Designing a nanobody against an acylphosphatase

The target is an acylphosphatase from Verrucomicrobiota, or possibly one domain of that protein.

Target sequence: MSEQKIETEVWFSGLVQGVGFRYETLKVAKGYEVTGFVENLSDGRVHLLAQGDPTETKEFVEAVGERLSDYIRDTQQQSHPCESSLGSFQIRR

The binder is a nanobody (VHH) of 113 residues.

Starting sequence: DVQLVESGGGLVQPGGSLRLSCAASESYIRYYVMAWYRQGPGEQRELVAVIRIRDRTDYADSVKGRFTISRDNAKNMVYLLMSNLRPEDTAVYYCNRGNRSPWGQGTQVTVSS

The two are predicted to dock like this:
């Protein structure tokens, strides 16, 4: 049995900085078996990098979007095979 | 950690109905995958029903059409409605956050004439 982990990157645009977005993302992550990070970008977006089993990672990203939908105007995302996993899920920067 | 407390079990006759409840200690369960498991005498714990975000559900084949998982996010509750119960449904029932929370004491369901 072999499961290829994926890495999904998501860029959130909108009123996403200064509203507790990263903290809320961390709380959602506690319900999922994912690693990665969430960070503010200098261009005003929030960047989420999530790693885990495909179904788990997809559901986590979906849950983040649901939790923070009031702040998000646009979302861009892409996924690729995960080459090496981080050790935890954390706020970066 | 989310604390989960099961209740609503009891003795019921074959063909009867019972509604199990799972009380959660925090409000984030709306955003989590929640599930009911059961463990019969001398058996391993098995997945019975799962509810995912946006209330997408799935069931073990043995209970499809008879059991319904649901949740009330305002009350932080997850439910399992069991209908047309059979003796083989006799087990201790547990709710859990996708096998990630500590297991509670469970609630006993006994189906017997």
């Amino acid at each position: 049995m072999s499961e290829q982990k994926i890495e999904t990157e998501v860029w959130f645009s909108g009123l996403v900085q200064g509203v507790g977005f990263r903290y809320e993302t961390l709380k959602v992550a506690k319900g999922y078996e994912v690693t990665g990070f969430v960070e503010n970008l200098s261009d005003g977006r929030v960047h989420l990098l999530a790693q885990g089993d495909p179904t788990e990672t997809k559901e986590f990203v979906e849950a983040v979007g649901e939790r923070l939908s009031d702040y998000i105007r646009d979302t861009q995302q892409q996924s690729h095979p995960c080459e090496s996993s981080l050790g935890s899920f954390q706020i970066r920067r | 950690d989310v604390q989960l407390v099961e209740s609503g079990g009891g003795l019921v006759q074959p063909g009867g109905s019972l509604r199990l409840s799972c009380a959660a200690s925090e409000s984030y369960i709306r955003y989590y995958v929640m599930a009911w498991y059961r463990q019969g005498p001398g058996e391993q714990r098995e997945l019975v029903a799962v509810i995912r975000i946006r209330d997408r559900t799935d069931y073990a084949d043995s209970v499809k059409g008879r059991f319904t998982i649901s949740r009330d996010n305002a009350k932080n509750m997850v439910y399992l409605l069991m209908s047309n119960l059979r003796p083989e449904d006799t087990a201790v029932y547990y709710c859990n956050r996708g096998n990630r929370s500590p297991w509670g004491q469970g609630t006993q369901v006994t189906v017997s004439s």

Numbering runs sequentially along each chain and follows no antibody scheme. The site on the target comprises helical residues E24, K27, V28, K30 and G31, loop residues Y32 and E33, and a second helical stretch with E56, E59, E62, A63, E66 and R67. All structures and binding outcomes here are computer predictions, not measurements. Each candidate is built from the best design so far and compared with it.

Candidate 1. The binder receives Y28K, R56K and R100N. Y28, in CDR1, hydrogen-bonds to target E24 and rests against E24, K27 and V28. R56, in CDR2, forms a salt bridge with target E62, while R100, in CDR3, bridges to target E56 and touches E33. Predicted affinity is severely compromised. The model cannot place the binder reliably, and no single change can be blamed.

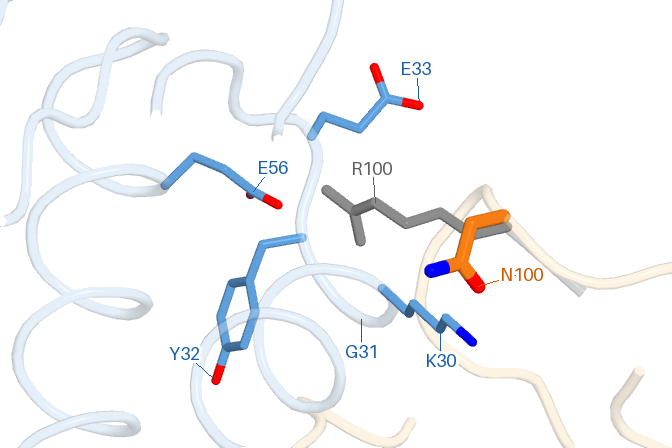
R100N laid onto the earlier pose near target K30, G31, Y32, E33 and E56, with the old side chain gray, the new one orange and target residues blue. Only one of the repeated predictions is pictured each time, with dashes for its possible hydrogen bonds; the description keeps to bonds found in a majority of the models.

Candidate 2. R56A alters only the arginine that pairs with target E62. This variant is predicted to engage the target far less strongly than the starting design. No dependable complex emerges, plausibly because alanine has neither the charge nor the length to reach that glutamate.

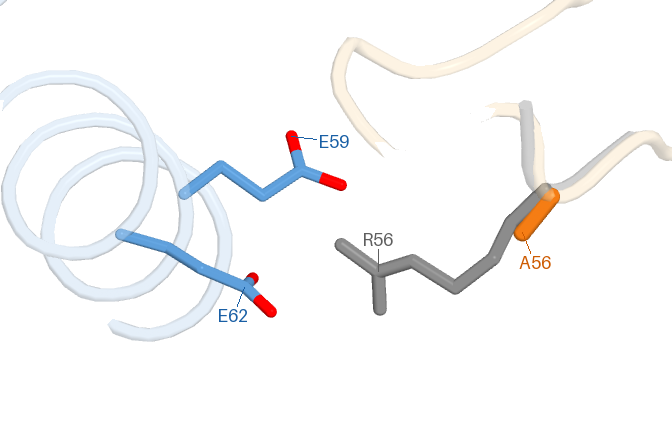
R56A laid onto the earlier pose, beside target E59 and E62.

Candidate 3. R56G removes the same side chain, E62's partner, altogether. The change is expected to weaken binding greatly, and the binder's position is again uncertain. Glycine adds backbone flexibility but offers nothing to replace the salt bridge.

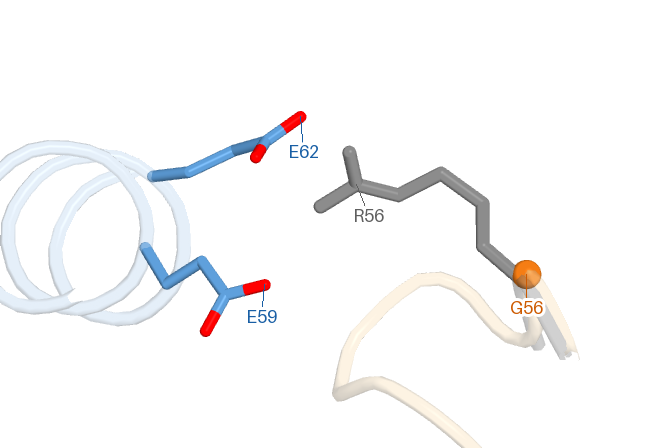
R56G laid onto the earlier pose, near target E59 and E62.

Candidate 4. R56N puts a neutral amide where arginine meets target E62. In the model, this binder sticks far worse than the starting design and finds no settled position. Asparagine can donate hydrogen bonds, so polarity alone seems insufficient without length or positive charge.

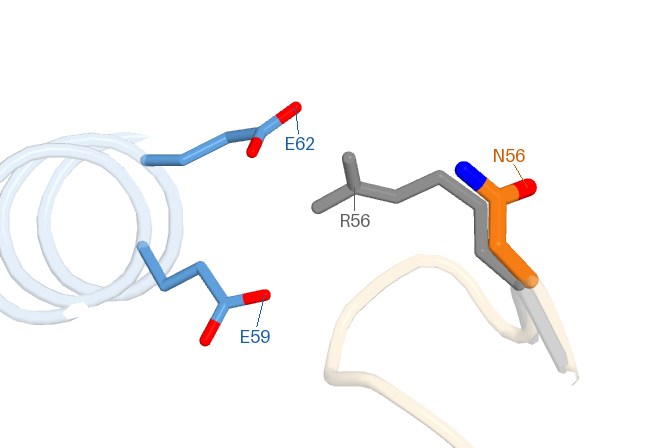
R56N laid onto the earlier pose, with target E59 and E62.

Candidate 5. Y31I is paired with R56H. Binder Y31, in CDR1, lies against target E66 and R67 and hydrogen-bonds through its backbone to target Y32; R56 bridges to E62. Computed affinity falls sharply, with no trustworthy complex. Histidine is shorter than arginine and mostly neutral, and isoleucine lacks a ring, so either could be responsible.

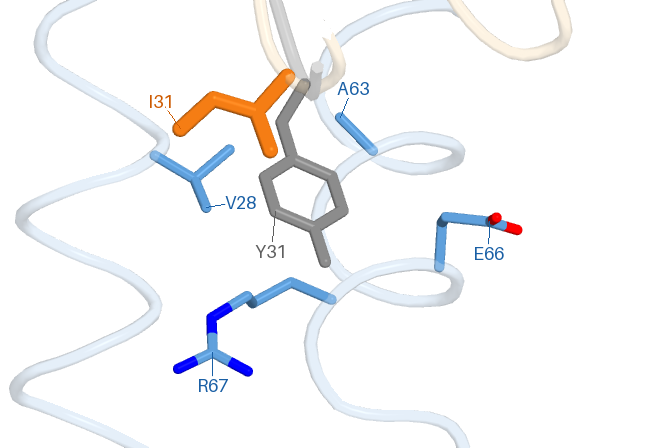
Y31I laid onto the earlier pose, among target V28, A63, E66 and R67.

Candidate 6. Y32I, R54M and R56K come together. Binder Y32, in CDR1, hydrogen-bonds to the backbone of target K27 and covers V28 and G31. R54, in CDR2, bridges to target E62 and E66, and R56 to E62. The variant is modelled to engage the target far less strongly, without a clear binding position. Since the other changes remove a ring and a charge, lysine at 56 cannot be judged alone.

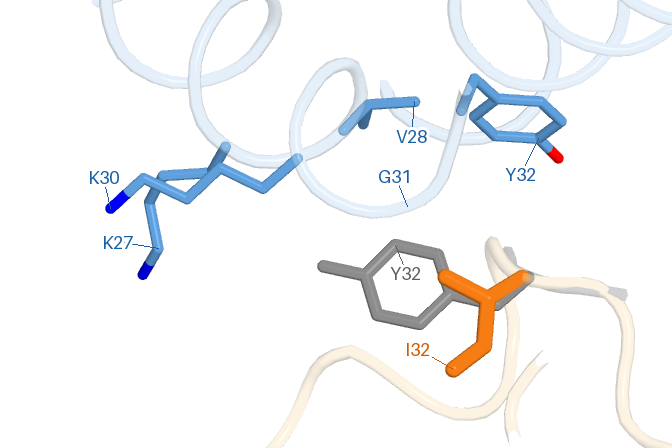
Y32I laid onto the earlier pose, near target K27, V28, K30, G31 and Y32.

Candidate 7. Y28I replaces the tyrosine that hydrogen-bonds to target E24 and touches E24, K27 and V28. The change is expected to improve binding and is carried forward. I28 contacts only K27, so the contacts do not explain the gain. The bond to E24 appears dispensable, perhaps because water can satisfy that glutamate equally well.

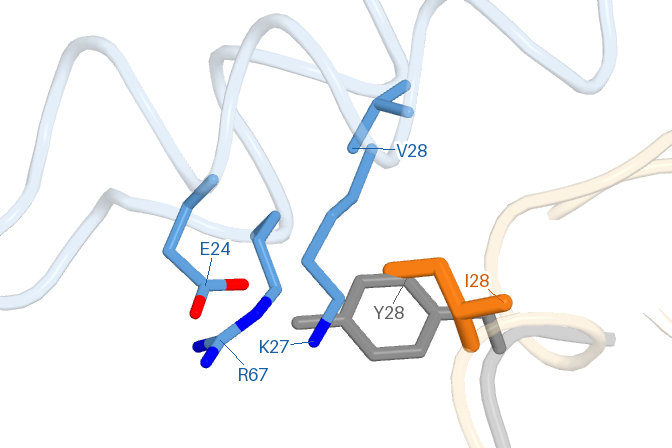
Y28I with target E24, K27, V28 and R67.

Candidate 8. V33P alters a CDR1 valine that only grazes target Y32 and E59. The binder bearing it is predicted to stick better than the best design so far, and the change is kept. P33 rests against target Y32. Elsewhere, binder Y32 gains contact with target K30, and R56 gains a salt bridge with target E59. Proline restricts the backbone and may hold the loop in a shape that suits the site.

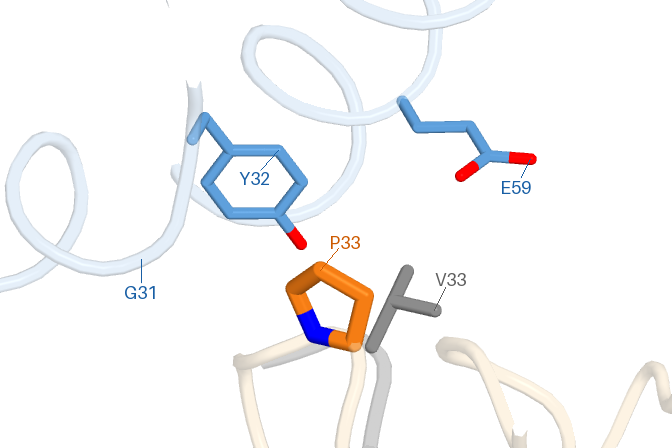
V33P beside target G31, Y32 and E59.

Candidate 9. Y32A trims the binder tyrosine that now covers target V28, K30 and G31 and hydrogen-bonds to the K27 backbone. Predicted affinity is badly compromised, and the binding position becomes unreliable. Target G31 has no side chain, so a broad ring can lie close to the helix there, which alanine probably cannot mimic.

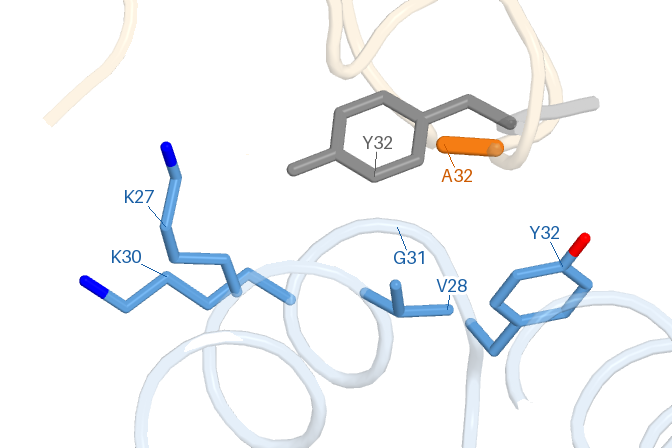
Y32A with target K27, V28, K30, G31 and Y32.

Candidate 10. Y31Q replaces the binder ring lying against target E66 and R67. The variant is predicted to engage the target far less strongly than the best design so far, and the model cannot settle on a complex. Glutamine might seem suited to charged neighbours, but their long side chains may be better served by a flat surface to lie along.

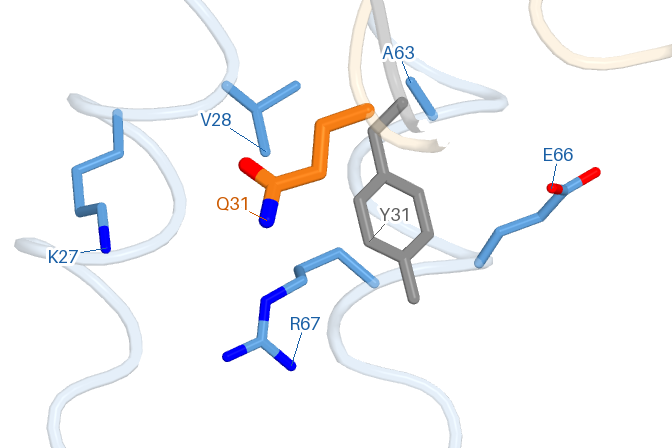
Y31Q laid onto the earlier pose, near target K27, V28, A63, E66 and R67.

Candidate 11. Y31I returns on its own, replacing the same ring beside target E66 and R67. It is expected to weaken binding greatly, again leaving the binder's placement in doubt. Hydrophobic character alone seems inadequate, as branched isoleucine lacks the breadth of a ring.

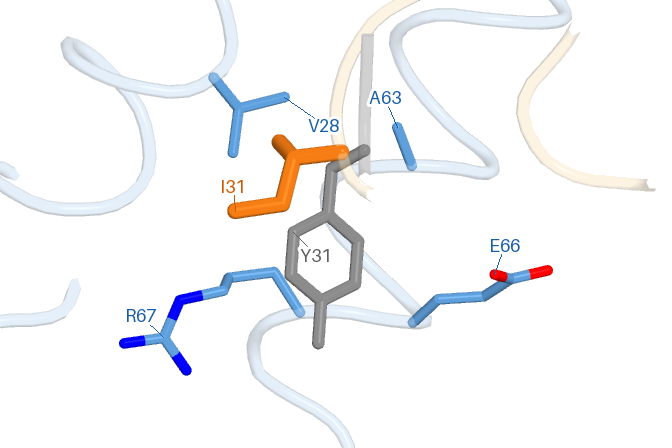
Y31I laid onto the earlier pose, with target V28, A63, E66 and R67.

Candidate 12. R54K exchanges a binder arginine that at this stage bridges only to target E66. This binder is predicted to stick about as well as the best design so far, and the change is not kept. K54 bridges to both E62 and E66 and lies against E66. Either long, positive side chain apparently serves, and the added contacts bring no clear benefit.

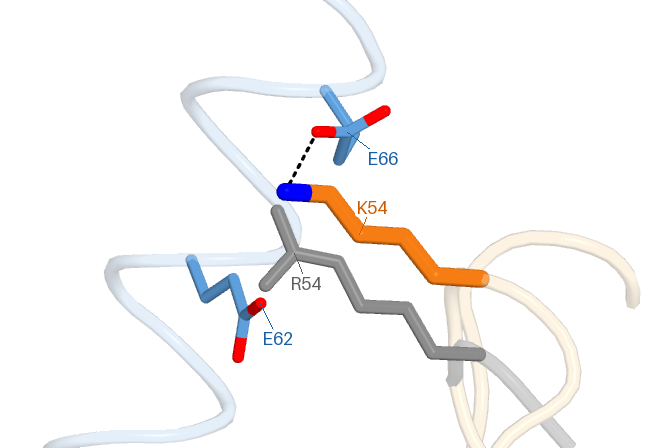
R54K with target E62 and E66.

Candidate 13. Y31F removes just the hydroxyl from the binder ring against target E66 and R67. Computed affinity is essentially unaltered, and tyrosine stays. F31 retains those contacts and the backbone hydrogen bond to target Y32. Set beside glutamine and isoleucine, this suggests that the aromatic ring matters and the hydroxyl does not.

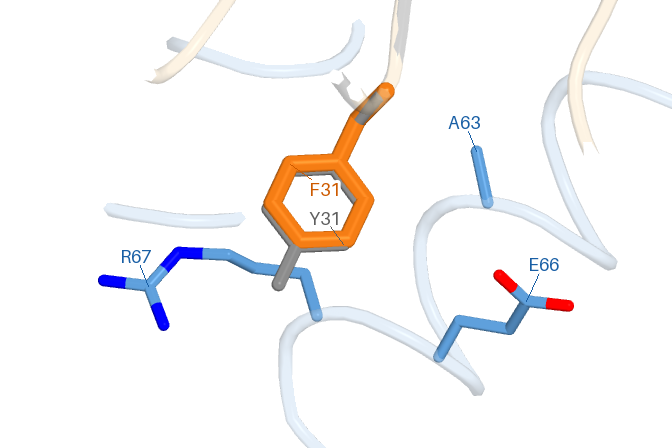
Y31F near target A63, E66 and R67.

Candidate 14. I53L, R97I and G98N are combined. Binder I53, in CDR2, touches target E62 and A63. In CDR3, R97 hydrogen-bonds to the target K30 backbone, while G98 has no lasting contact. The variant is predicted to engage the target more strongly than the best design so far, and all three changes are carried forward. L53 extends its contacts to E66, I97 rests on target G31 without arginine's hydrogen bond, and N98 makes no consistent contact. Binder Y32 loses touch with target K30. Better nonpolar packing may be the reason, but no one change can take the credit.

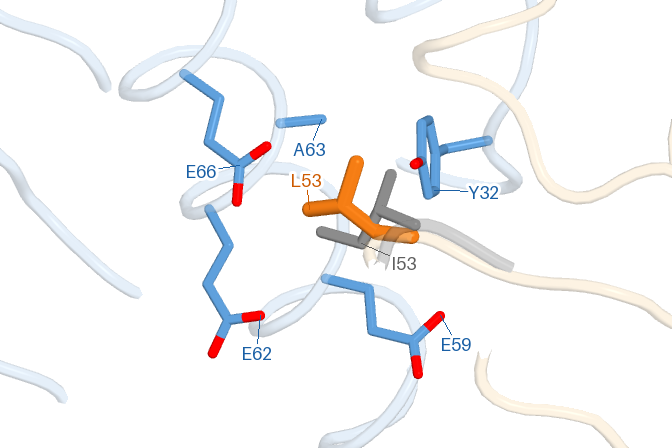
I53L among target Y32, E59, E62, A63 and E66.

Candidate 15. I28F comes with S101G. Binder I28 touches only target K27, and S101, in CDR3, has no regular contact. The pair is expected to improve binding, and both changes are kept. F28 spans target K27, V28 and R67, while G101 stays out of steady contact. Binder E26 gains a salt bridge with K27, and N98 now hydrogen-bonds to target E56 and the G31 backbone. Binder I97 loses its packing against target G31, as does R100 against E33. A ring reaching both helical stretches could help, as could glycine letting CDR3 rearrange; the two effects cannot be separated.

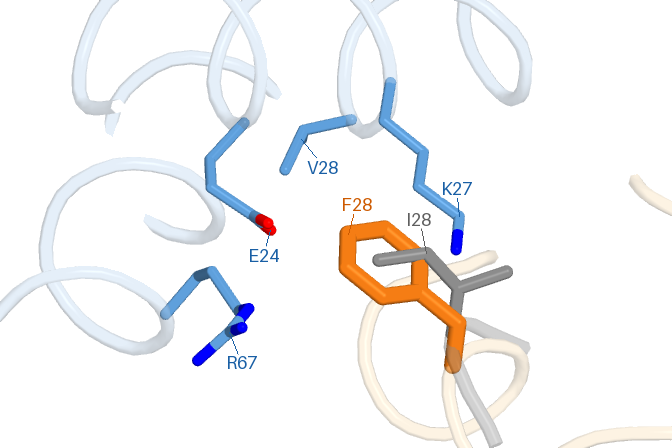
I28F with target E24, K27, V28 and R67.

Candidate 16. F28Y is paired with L53V. Binder F28 lies against target K27, V28 and R67, and L53 currently touches E62 and A63. This binder is predicted to stick far worse than the best design so far, so neither change is kept. Y28 preserves the ring's contacts and hydrogen-bonds to E24 and its backbone, whereas the shorter V53 reaches only A63. Binder I97 regains target G31, but the E26 salt bridge to K27 and the N98 bond to the G31 backbone disappear. Either change could be at fault, although candidate 7 also suggests that bonding to E24 brings little.

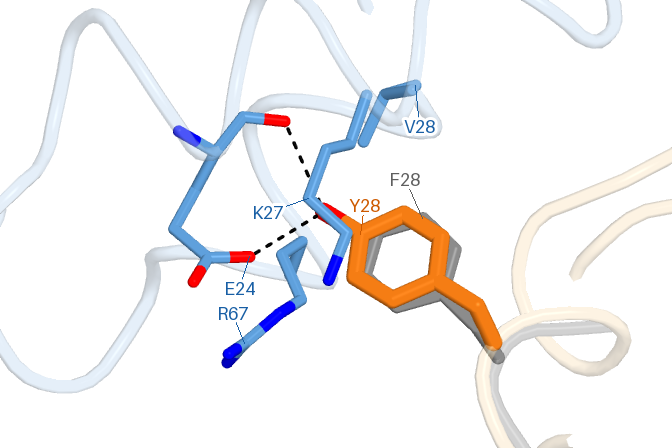
F28Y beside target E24, K27, V28 and R67.

The best design overall is candidate 15, which differs from the start by Y28F, V33P, I53L, R97I, G98N and S101G. Its interface is modelled with confidence, and its predicted binding is far better than the starting design's.

Final sequence: DVQLVESGGGLVQPGGSLRLSCAASESFIRYYPMAWYRQGPGEQRELVAVIRLRDRTDYADSVKGRFTISRDNAKNMVYLLMSNLRPEDTAVYYCNINNRGPWGQGTQVTVSS

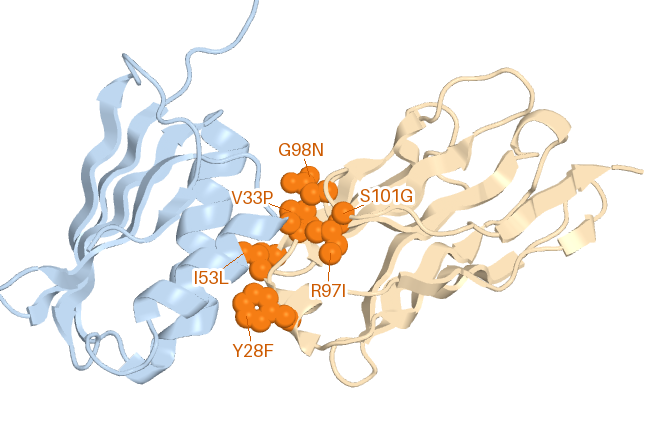
The final complex, with the target pale blue, the binder pale orange and side chains that differ from the start as orange spheres.

For this target, the predictions favor a nonpolar, largely aromatic CDR1 surface beside a positively charged CDR2. Binder position 31 needs a ring, tyrosine or phenylalanine, against target E66 and R67. Position 32 favors tyrosine over target V28 and G31, and position 33 favors proline against target Y32. Position 28 does well with isoleucine or, alongside G101, phenylalanine.

Facing the target's glutamates, the predictions favor keeping arginine at binder position 56 for E62 and accept arginine or lysine at 54 for E62 and E66. In the final model, binder R52 also pairs with target E59, E26 with K27 and R100 with E33, while L53 covers E62 and A63 and N98 bonds to G31 and E56. None of these five is tested alone. The predictions argue against short, neutral residues at 56, against removing the rings at 31 or 32, and against choosing a side chain merely because it adds a hydrogen bond to target E24.